Designing an antibody Fv against a Pedobacter africanus HTH protein

We start with an antibody Fv modelled against an HTH cro/C1-type domain-containing protein from Pedobacter africanus. It sits over the end of a target helix and the loop that follows, with VH making most of the contacts.

The target sequence: MKQNIKFMKLTPGEKFALLRKLNGKSLEEIAAYLKMEVSAYLRLEEDFVYPSNLQIERIGYFYGLSYEEVMTVGEGDCY

The starting design: VH: EVQLVESGGGLVKPGGSLKLSCTASGFTISRSHMSWVRQTPEKRLEWVAFISKRGSRKYYPDTVKGRFTISRDNAENTLYLQMSSLKSEDTAIYYCARNYFPLLDYWGLGTTLTVSS VL: DIQMTQSPSSLSASLGGRVTITCKASQDIGNNLAWYQHKPGKGPRLLIHYASILAPGIPSRFSGSGSGRDYSFSISNLEPEDVATYYCLQLFSEKSFGAGTKLELK

The predicted pose of the binder on its target:
Amino acid sequence: MKQNIKFMKLTPGEKFALLRKLNGKSLEEIAAYLKMEVSAYLRLEEDFVYPSNLQIERIGYFYGLSYEEVMTVGEGDCY
Amino acid sequence: EVQLVESGGGLVKPGGSLKLSCTASGFTISRSHMSWVRQTPEKRLEWVAFISKRGSRKYYPDTVKGRFTISRDNAENTLYLQMSSLKSEDTAIYYCARNYFPLLDYWGLGTTLTVSS
Amino acid sequence: DIQMTQSPSSLSASLGGRVTITCKASQDIGNNLAWYQHKPGKGPRLLIHYASILAPGIPSRFSGSGSGRDYSFSISNLEPEDVATYYCLQLFSEKSFGAGTKLELK
């Protein structure tokens, strides 16, 4: 584990769940887009598995975001 | 300092039940996903349960699905594993572990379950 | 299910020496691999994550490398405290461990 490395405010799974809720999408919609079973997609939202770089990129496409924009969700202050 | 202390292991006959406990200190489990992993007598490590930080999602491998239930009591800072329909192949040292994202960054000392006639 | 083939099952090496342990995944796991040290009577200790990144507090004589399906873990300048069993863990899908490598000193 990377002790003393900066802590993310949200995990990748929390970022994905937040994006889905903010964009009003269902689990079925994002899972279908990713060509995944809903149960497999939920494993990503629950941090059970690492997302692949391709999965992060495709999640970005679904929401109109770049890879970097997906990974910065919830990390900035609201000023 | 992060510590995880398992308890509740023992000797059980096949078909029996047992509940393991894991008490955490040095961190609040409500902020972490938690897992159980076991080490067989052959020294193989096997993941056996996962529970999300809110308790809303639980995952198990097929080998224990339907027989094991992971649960948490965030107020008591304690993780549980309820095991039923125990088989000889469930004999193992059981570790609780804290998830950091999907990694298992801290593990307990283990508690031994023996399933034998 | 992703199978992890860890080699060798055991090895002996001299103090100050170097050892290398390998894990091969049944499919590409995209560097989603960790290495653990396990000593009897203790819980496993995280050494390396994401194939090559040292966990905090782990000496630089431990190292990891690899990509795709093929991963390696090395210990240089072996010390007596390195006597342990070492495991790889894939984190790409449902978690699975290698069978372990028992390291002994000559």

Every structure and outcome here comes from a prediction, and nothing has been measured in the lab. Numbering runs sequentially along each chain, and binder residues carry a VH or VL label.

At the centre, target Phe48 lies against VH Trp47, Phe50 and Tyr59, while target Tyr50 meets VH Phe101 and Pro102 along with VL Asn32 and Leu91. Around them, VH His33 hydrogen-bonds to target Asp47 and the backbone of Glu46. Salt bridges join VH Lys53 to target Glu14 and VL Glu94 to target Arg43.

Our first mutant combines VH P102H with VL G30D. The proline, in CDR-H3, rests on target Val49 and Tyr50, while the CDR-L1 glycine has no steady contact. The mutant ranks lower than the start. The complex cannot be placed reliably, so there are no contacts to explain why.

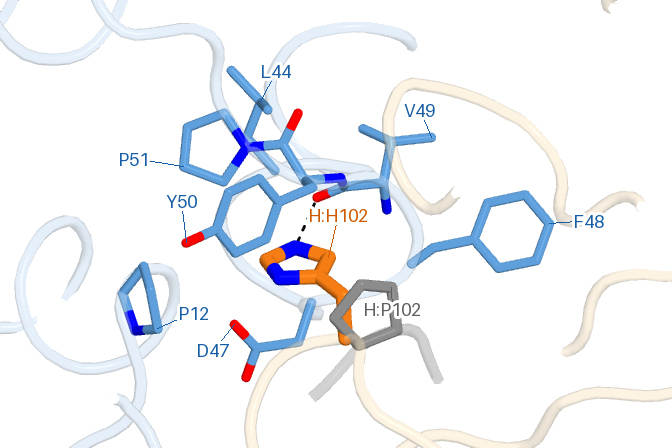
VH P102H near target Val49 and Tyr50, with the old side chain in gray, the new one in orange and target residues in blue. Dashes in these pictures mark polar contacts in a single prediction; the discussion ignores those that don't recur across predictions.

Next, VH P102H comes with VH S52T and VL K95H. The CDR-H2 serine grazes target Glu46, and the CDR-L3 lysine hydrogen-bonds to the backbone of target Phe48. Computed binding goes down, and the pose is again uncertain. Losing that hydrogen bond could matter, but we cannot separate the mutations.

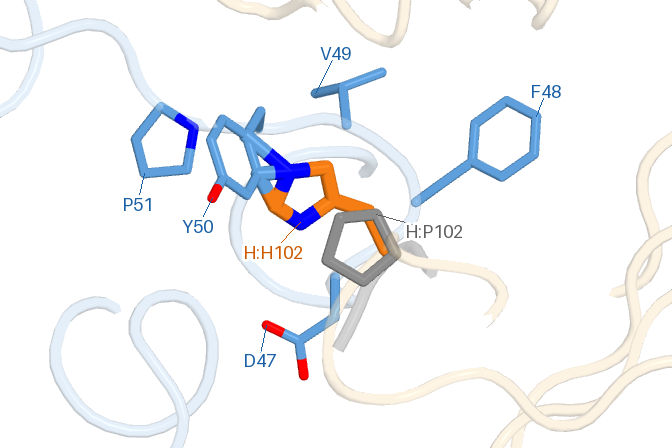
VH P102H beside the target loop from Asp47 to Pro51.

Now take VH F50Q with VL E94F and K95M. These replace a CDR-H2 ring lying against target Phe48, the salt bridge to target Arg43, and the lysine's backbone hydrogen bond. This one ranks lower, without a dependable structure. Plausibly, it gives up too many interactions at once.

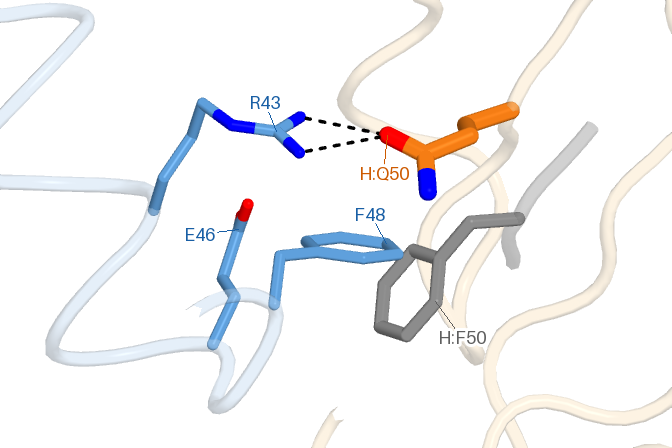
VH F50Q with target Arg43, Glu46 and Phe48.

Another mutant joins VH S52T and P102H with VH F101N. The phenylalanine, in CDR-H3, spans target Pro12, Asp47, Tyr50 and Pro51. The ranking is about level, so the start remains the running best. VH Thr52 now presses on target Glu46 and VH His102 on target Tyr50, while VH Asn101 only brushes the target's N-terminal stretch. VL Leu91 loses its packing and VL Glu94 its salt bridge, so gains and losses may cancel.

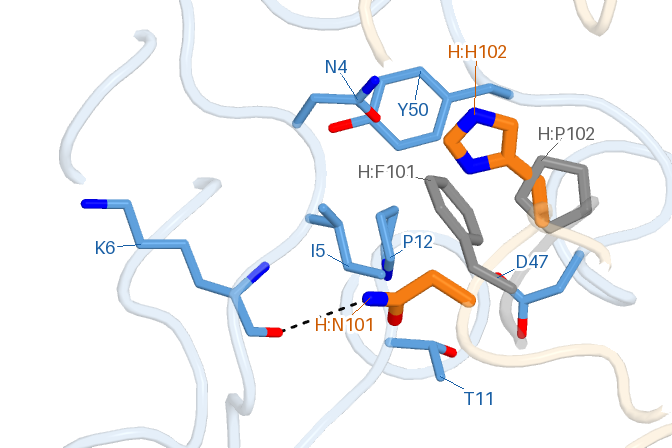
VH F101N and P102H with target Ile5, Thr11, Pro12, Asp47 and Tyr50.

Consider VH F50W and P102I with VL F92Q. VH Phe50 contacts target Phe48, the proline contacts target Val49 and Tyr50, and VL Phe92 in CDR-L3 just reaches target Val49. Computed binding goes up, and this becomes the running best. VH Trp50 covers target Glu46 as well as Phe48, and VH Ile102 keeps the proline's partners. VL Gln92 skims target Tyr50, which VL Leu91 no longer lies firmly against. A broader ring and a branched hydrophobic side chain may fit this surface more closely, though no single mutation can take the credit.

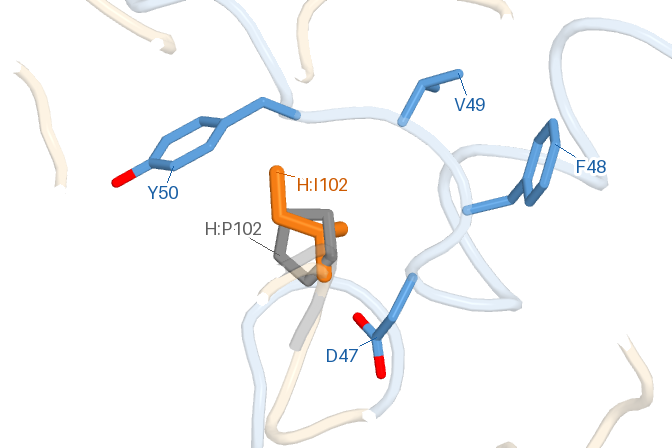
VH P102I beside target Asp47, Phe48, Val49 and Tyr50.

From there, VH W50F and I102H shrink the ring over target Glu46 and Phe48 and replace the isoleucine on target Val49 and Tyr50. The mutant ranks far lower. No trustworthy pose emerges, and either mutation could be responsible.

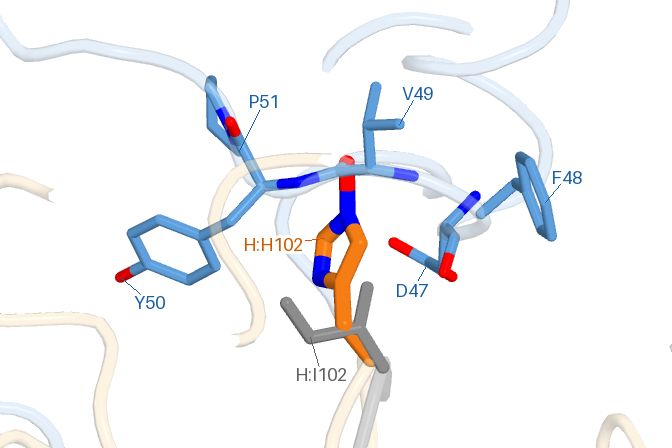
VH I102H beside the target loop from Asp47 to Pro51.

What about VH F101N alone? In the running best, this ring touches target Thr11, Pro12, Asp47 and Tyr50. Computed binding goes down, and the placement is uncertain. A small polar amide probably cannot replace a ring that bridges two segments of the target.

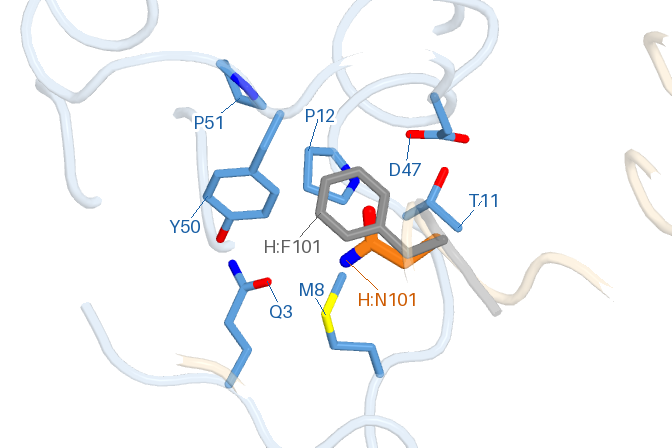
VH F101N with target Thr11, Pro12, Asp47, Tyr50 and Pro51.

In CDR-H2, VH R57S shortens an arginine lying along target Leu42 and Glu46. The mutant ranks higher, and we carry the serine forward. It hydrogen-bonds to target Glu46, and elsewhere VL His49 gains contact with target Ile5. Notice that the arginine has no modelled salt bridge to that glutamate, despite their opposite charges. A short hydroxyl side chain may simply meet it with better geometry.

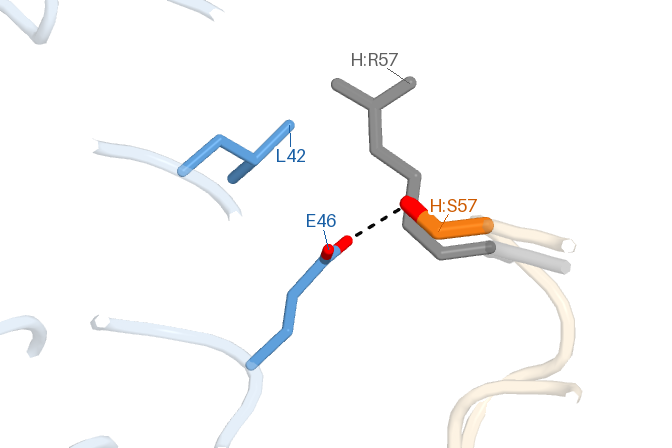
VH R57S with target Leu42 and Glu46.

The next mutant carries VH S57Y and I102R with VL Q92V. The serine bonds to target Glu46, the isoleucine here lies across target Phe48, Val49 and Tyr50, and the glutamine grazes the latter two. Computed binding goes down sharply, leaving no reliable pose. Extra bulk at VH 57 or a charge against the hydrophobic loop could each be the cause.

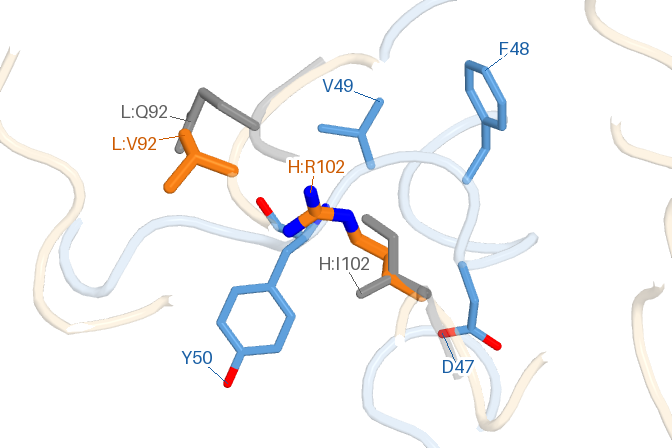
VH I102R and VL Q92V with target Asp47, Phe48, Val49 and Tyr50.

VH Y59N changes a CDR-H2 tyrosine that lies against target Arg43, Glu46 and Phe48 and hydrogen-bonds to the glutamate. It ranks lower than the running best. The asparagine keeps only target Phe48, although VH His33 gains contacts with target Asp47 and VH Tyr100 bonds to the backbone of target Lys6. These apparently do not make up for the reach of the ring and its hydroxyl.

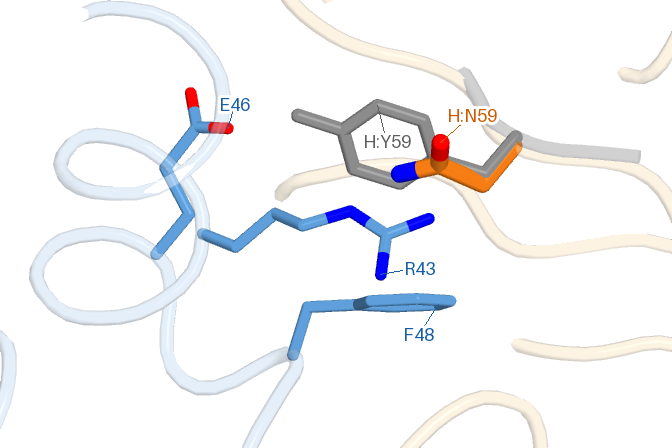
VH Y59N with target Arg43, Glu46 and Phe48.

Over in CDR-L1, we have VL G30D with N32A. The glycine has no steady partner, and the asparagine rests on target Tyr50. This mutant ranks far higher and becomes the running best. VL Asp30 lightly touches target Tyr50 and Ser52, and VL Ala32 keeps the asparagine's contact. New packing appears between VH Tyr100 and target Thr11, VH Phe101 and target Pro51, and VL Tyr50 and the target's own Tyr50. Perhaps the smaller alanine lets the target settle closer, but its effect is not isolated from the aspartate's.

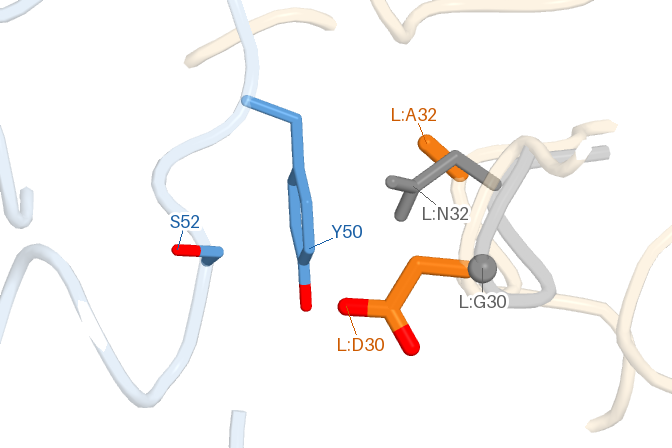
VL N32A and G30D with target Tyr50 and Ser52.

On this background, we meet VH W50F and I102H again. The tryptophan covers target Glu46 and Phe48, and the isoleucine sits on target Tyr50. Computed binding goes down by a wide margin. VH Phe50 reaches only target Phe48, while VH His102 still meets target Tyr50. VH Tyr100 loses target Thr11, and VL Leu91 gains a backbone-to-backbone hydrogen bond with target Tyr50. The reduced packing may contribute to the drop.

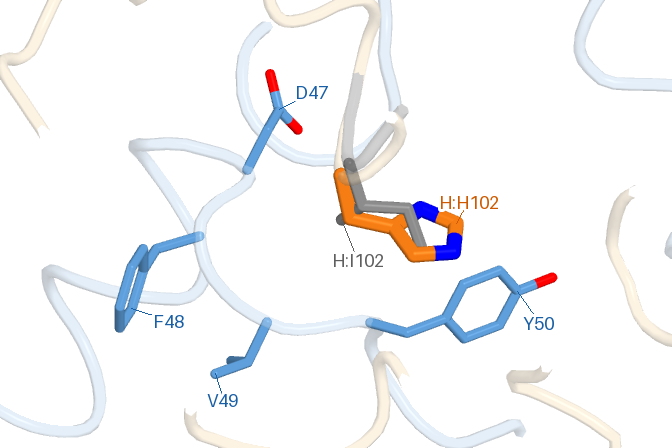
VH I102H with target Asp47, Phe48, Val49 and Tyr50.

Then comes VH I102H by itself, replacing only the isoleucine on target Tyr50. It ranks far lower, so this mutation suffices for a large loss here. The contacts do not explain it: the histidine still touches target Tyr50, the VL Leu91 backbone bond appears again, and VH Leu103 gains target Ile5. One possibility is that a polar ring suits this spot less well than an aliphatic side chain.

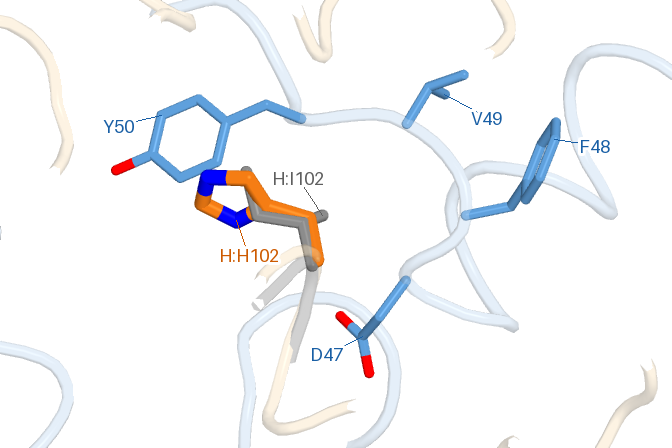
VH I102H beside the target loop from Asp47 to Tyr50.

In CDR-L3, VL L91R replaces a leucine that only brushes target Val49 and Tyr50. Computed binding goes down. The arginine makes glancing contact with target Phe48 and Tyr50 and finds no salt bridge, so the likely cost is an unpaired charge beside aromatic rings.

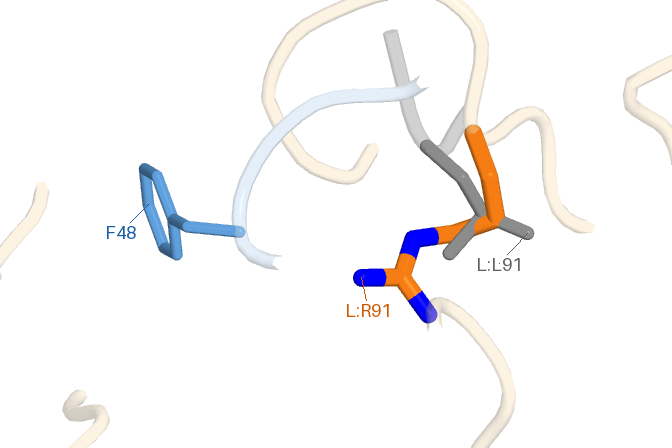
VL L91R with target Phe48.

Now combine VL L91R with VL K95H and VH F101N. The lysine here just reaches target Phe48, whereas the phenylalanine contacts target Ile5, Thr11, Pro12, Asp47, Tyr50 and Pro51. The combination ranks far lower. VH Asn101 retains only target Ile5 and Thr11, bonding to the former's backbone, and VH Tyr100 loses target Thr11. VL Arg91 hydrogen-bonds to the backbone of target Phe48 and Tyr50, and VL His95 leans on target Phe48. The added hydrogen bonds seem a poor exchange for broad aromatic packing.

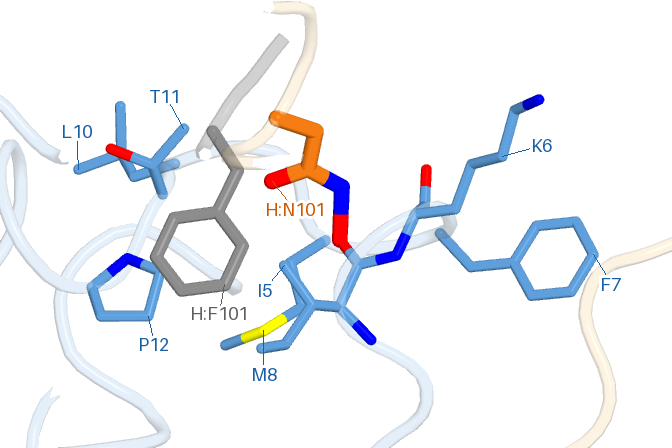
VH F101N with target Ile5, Lys6, Thr11 and Pro12.

The best design overall therefore carries VH F50W, R57S and P102I with VL G30D, N32A and F92Q. It ranks far higher than the start, and its interface is predicted with confidence.

Its sequence: VH: EVQLVESGGGLVKPGGSLKLSCTASGFTISRSHMSWVRQTPEKRLEWVAWISKRGSSKYYPDTVKGRFTISRDNAENTLYLQMSSLKSEDTAIYYCARNYFILLDYWGLGTTLTVSS VL: DIQMTQSPSSLSASLGGRVTITCKASQDIDNALAWYQHKPGKGPRLLIHYASILAPGIPSRFSGSGSGRDYSFSISNLEPEDVATYYCLQLQSEKSFGAGTKLELK

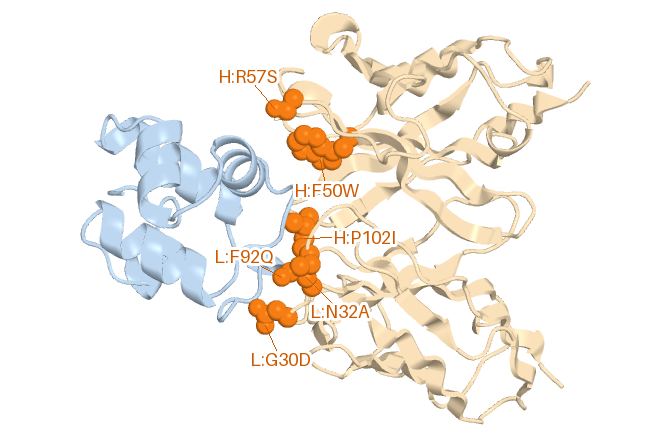
The whole final complex, with the target in pale blue, the binder in pale orange and side chains that differ from the start as orange spheres.

So what does this target want? The predictions favor aromatic and hydrophobic cover for its loop. Target Phe48 is surrounded by VH Trp47, Trp50 and Tyr59, and target Tyr50 by VH Phe101 and Ile102 with VL Ala32 and Tyr50. At the edge, they favor hydroxyl partners for target Glu46, supplied by VH Ser57 and Tyr59, while VH Lys53 keeps its salt bridge to target Glu14.

Single mutations support serine at VH 57, tyrosine at VH 59, phenylalanine at VH 101, isoleucine at VH 102 and leucine at VL 91. VH Trp50 and VL Asp30, Ala32 and Gln92 are favored only as parts of combinations. For predicted binding, avoid trading the rings at VH 59 and 101 for small polar side chains, putting histidine at VH 102, or bringing arginine against the target's hydrophobic loop.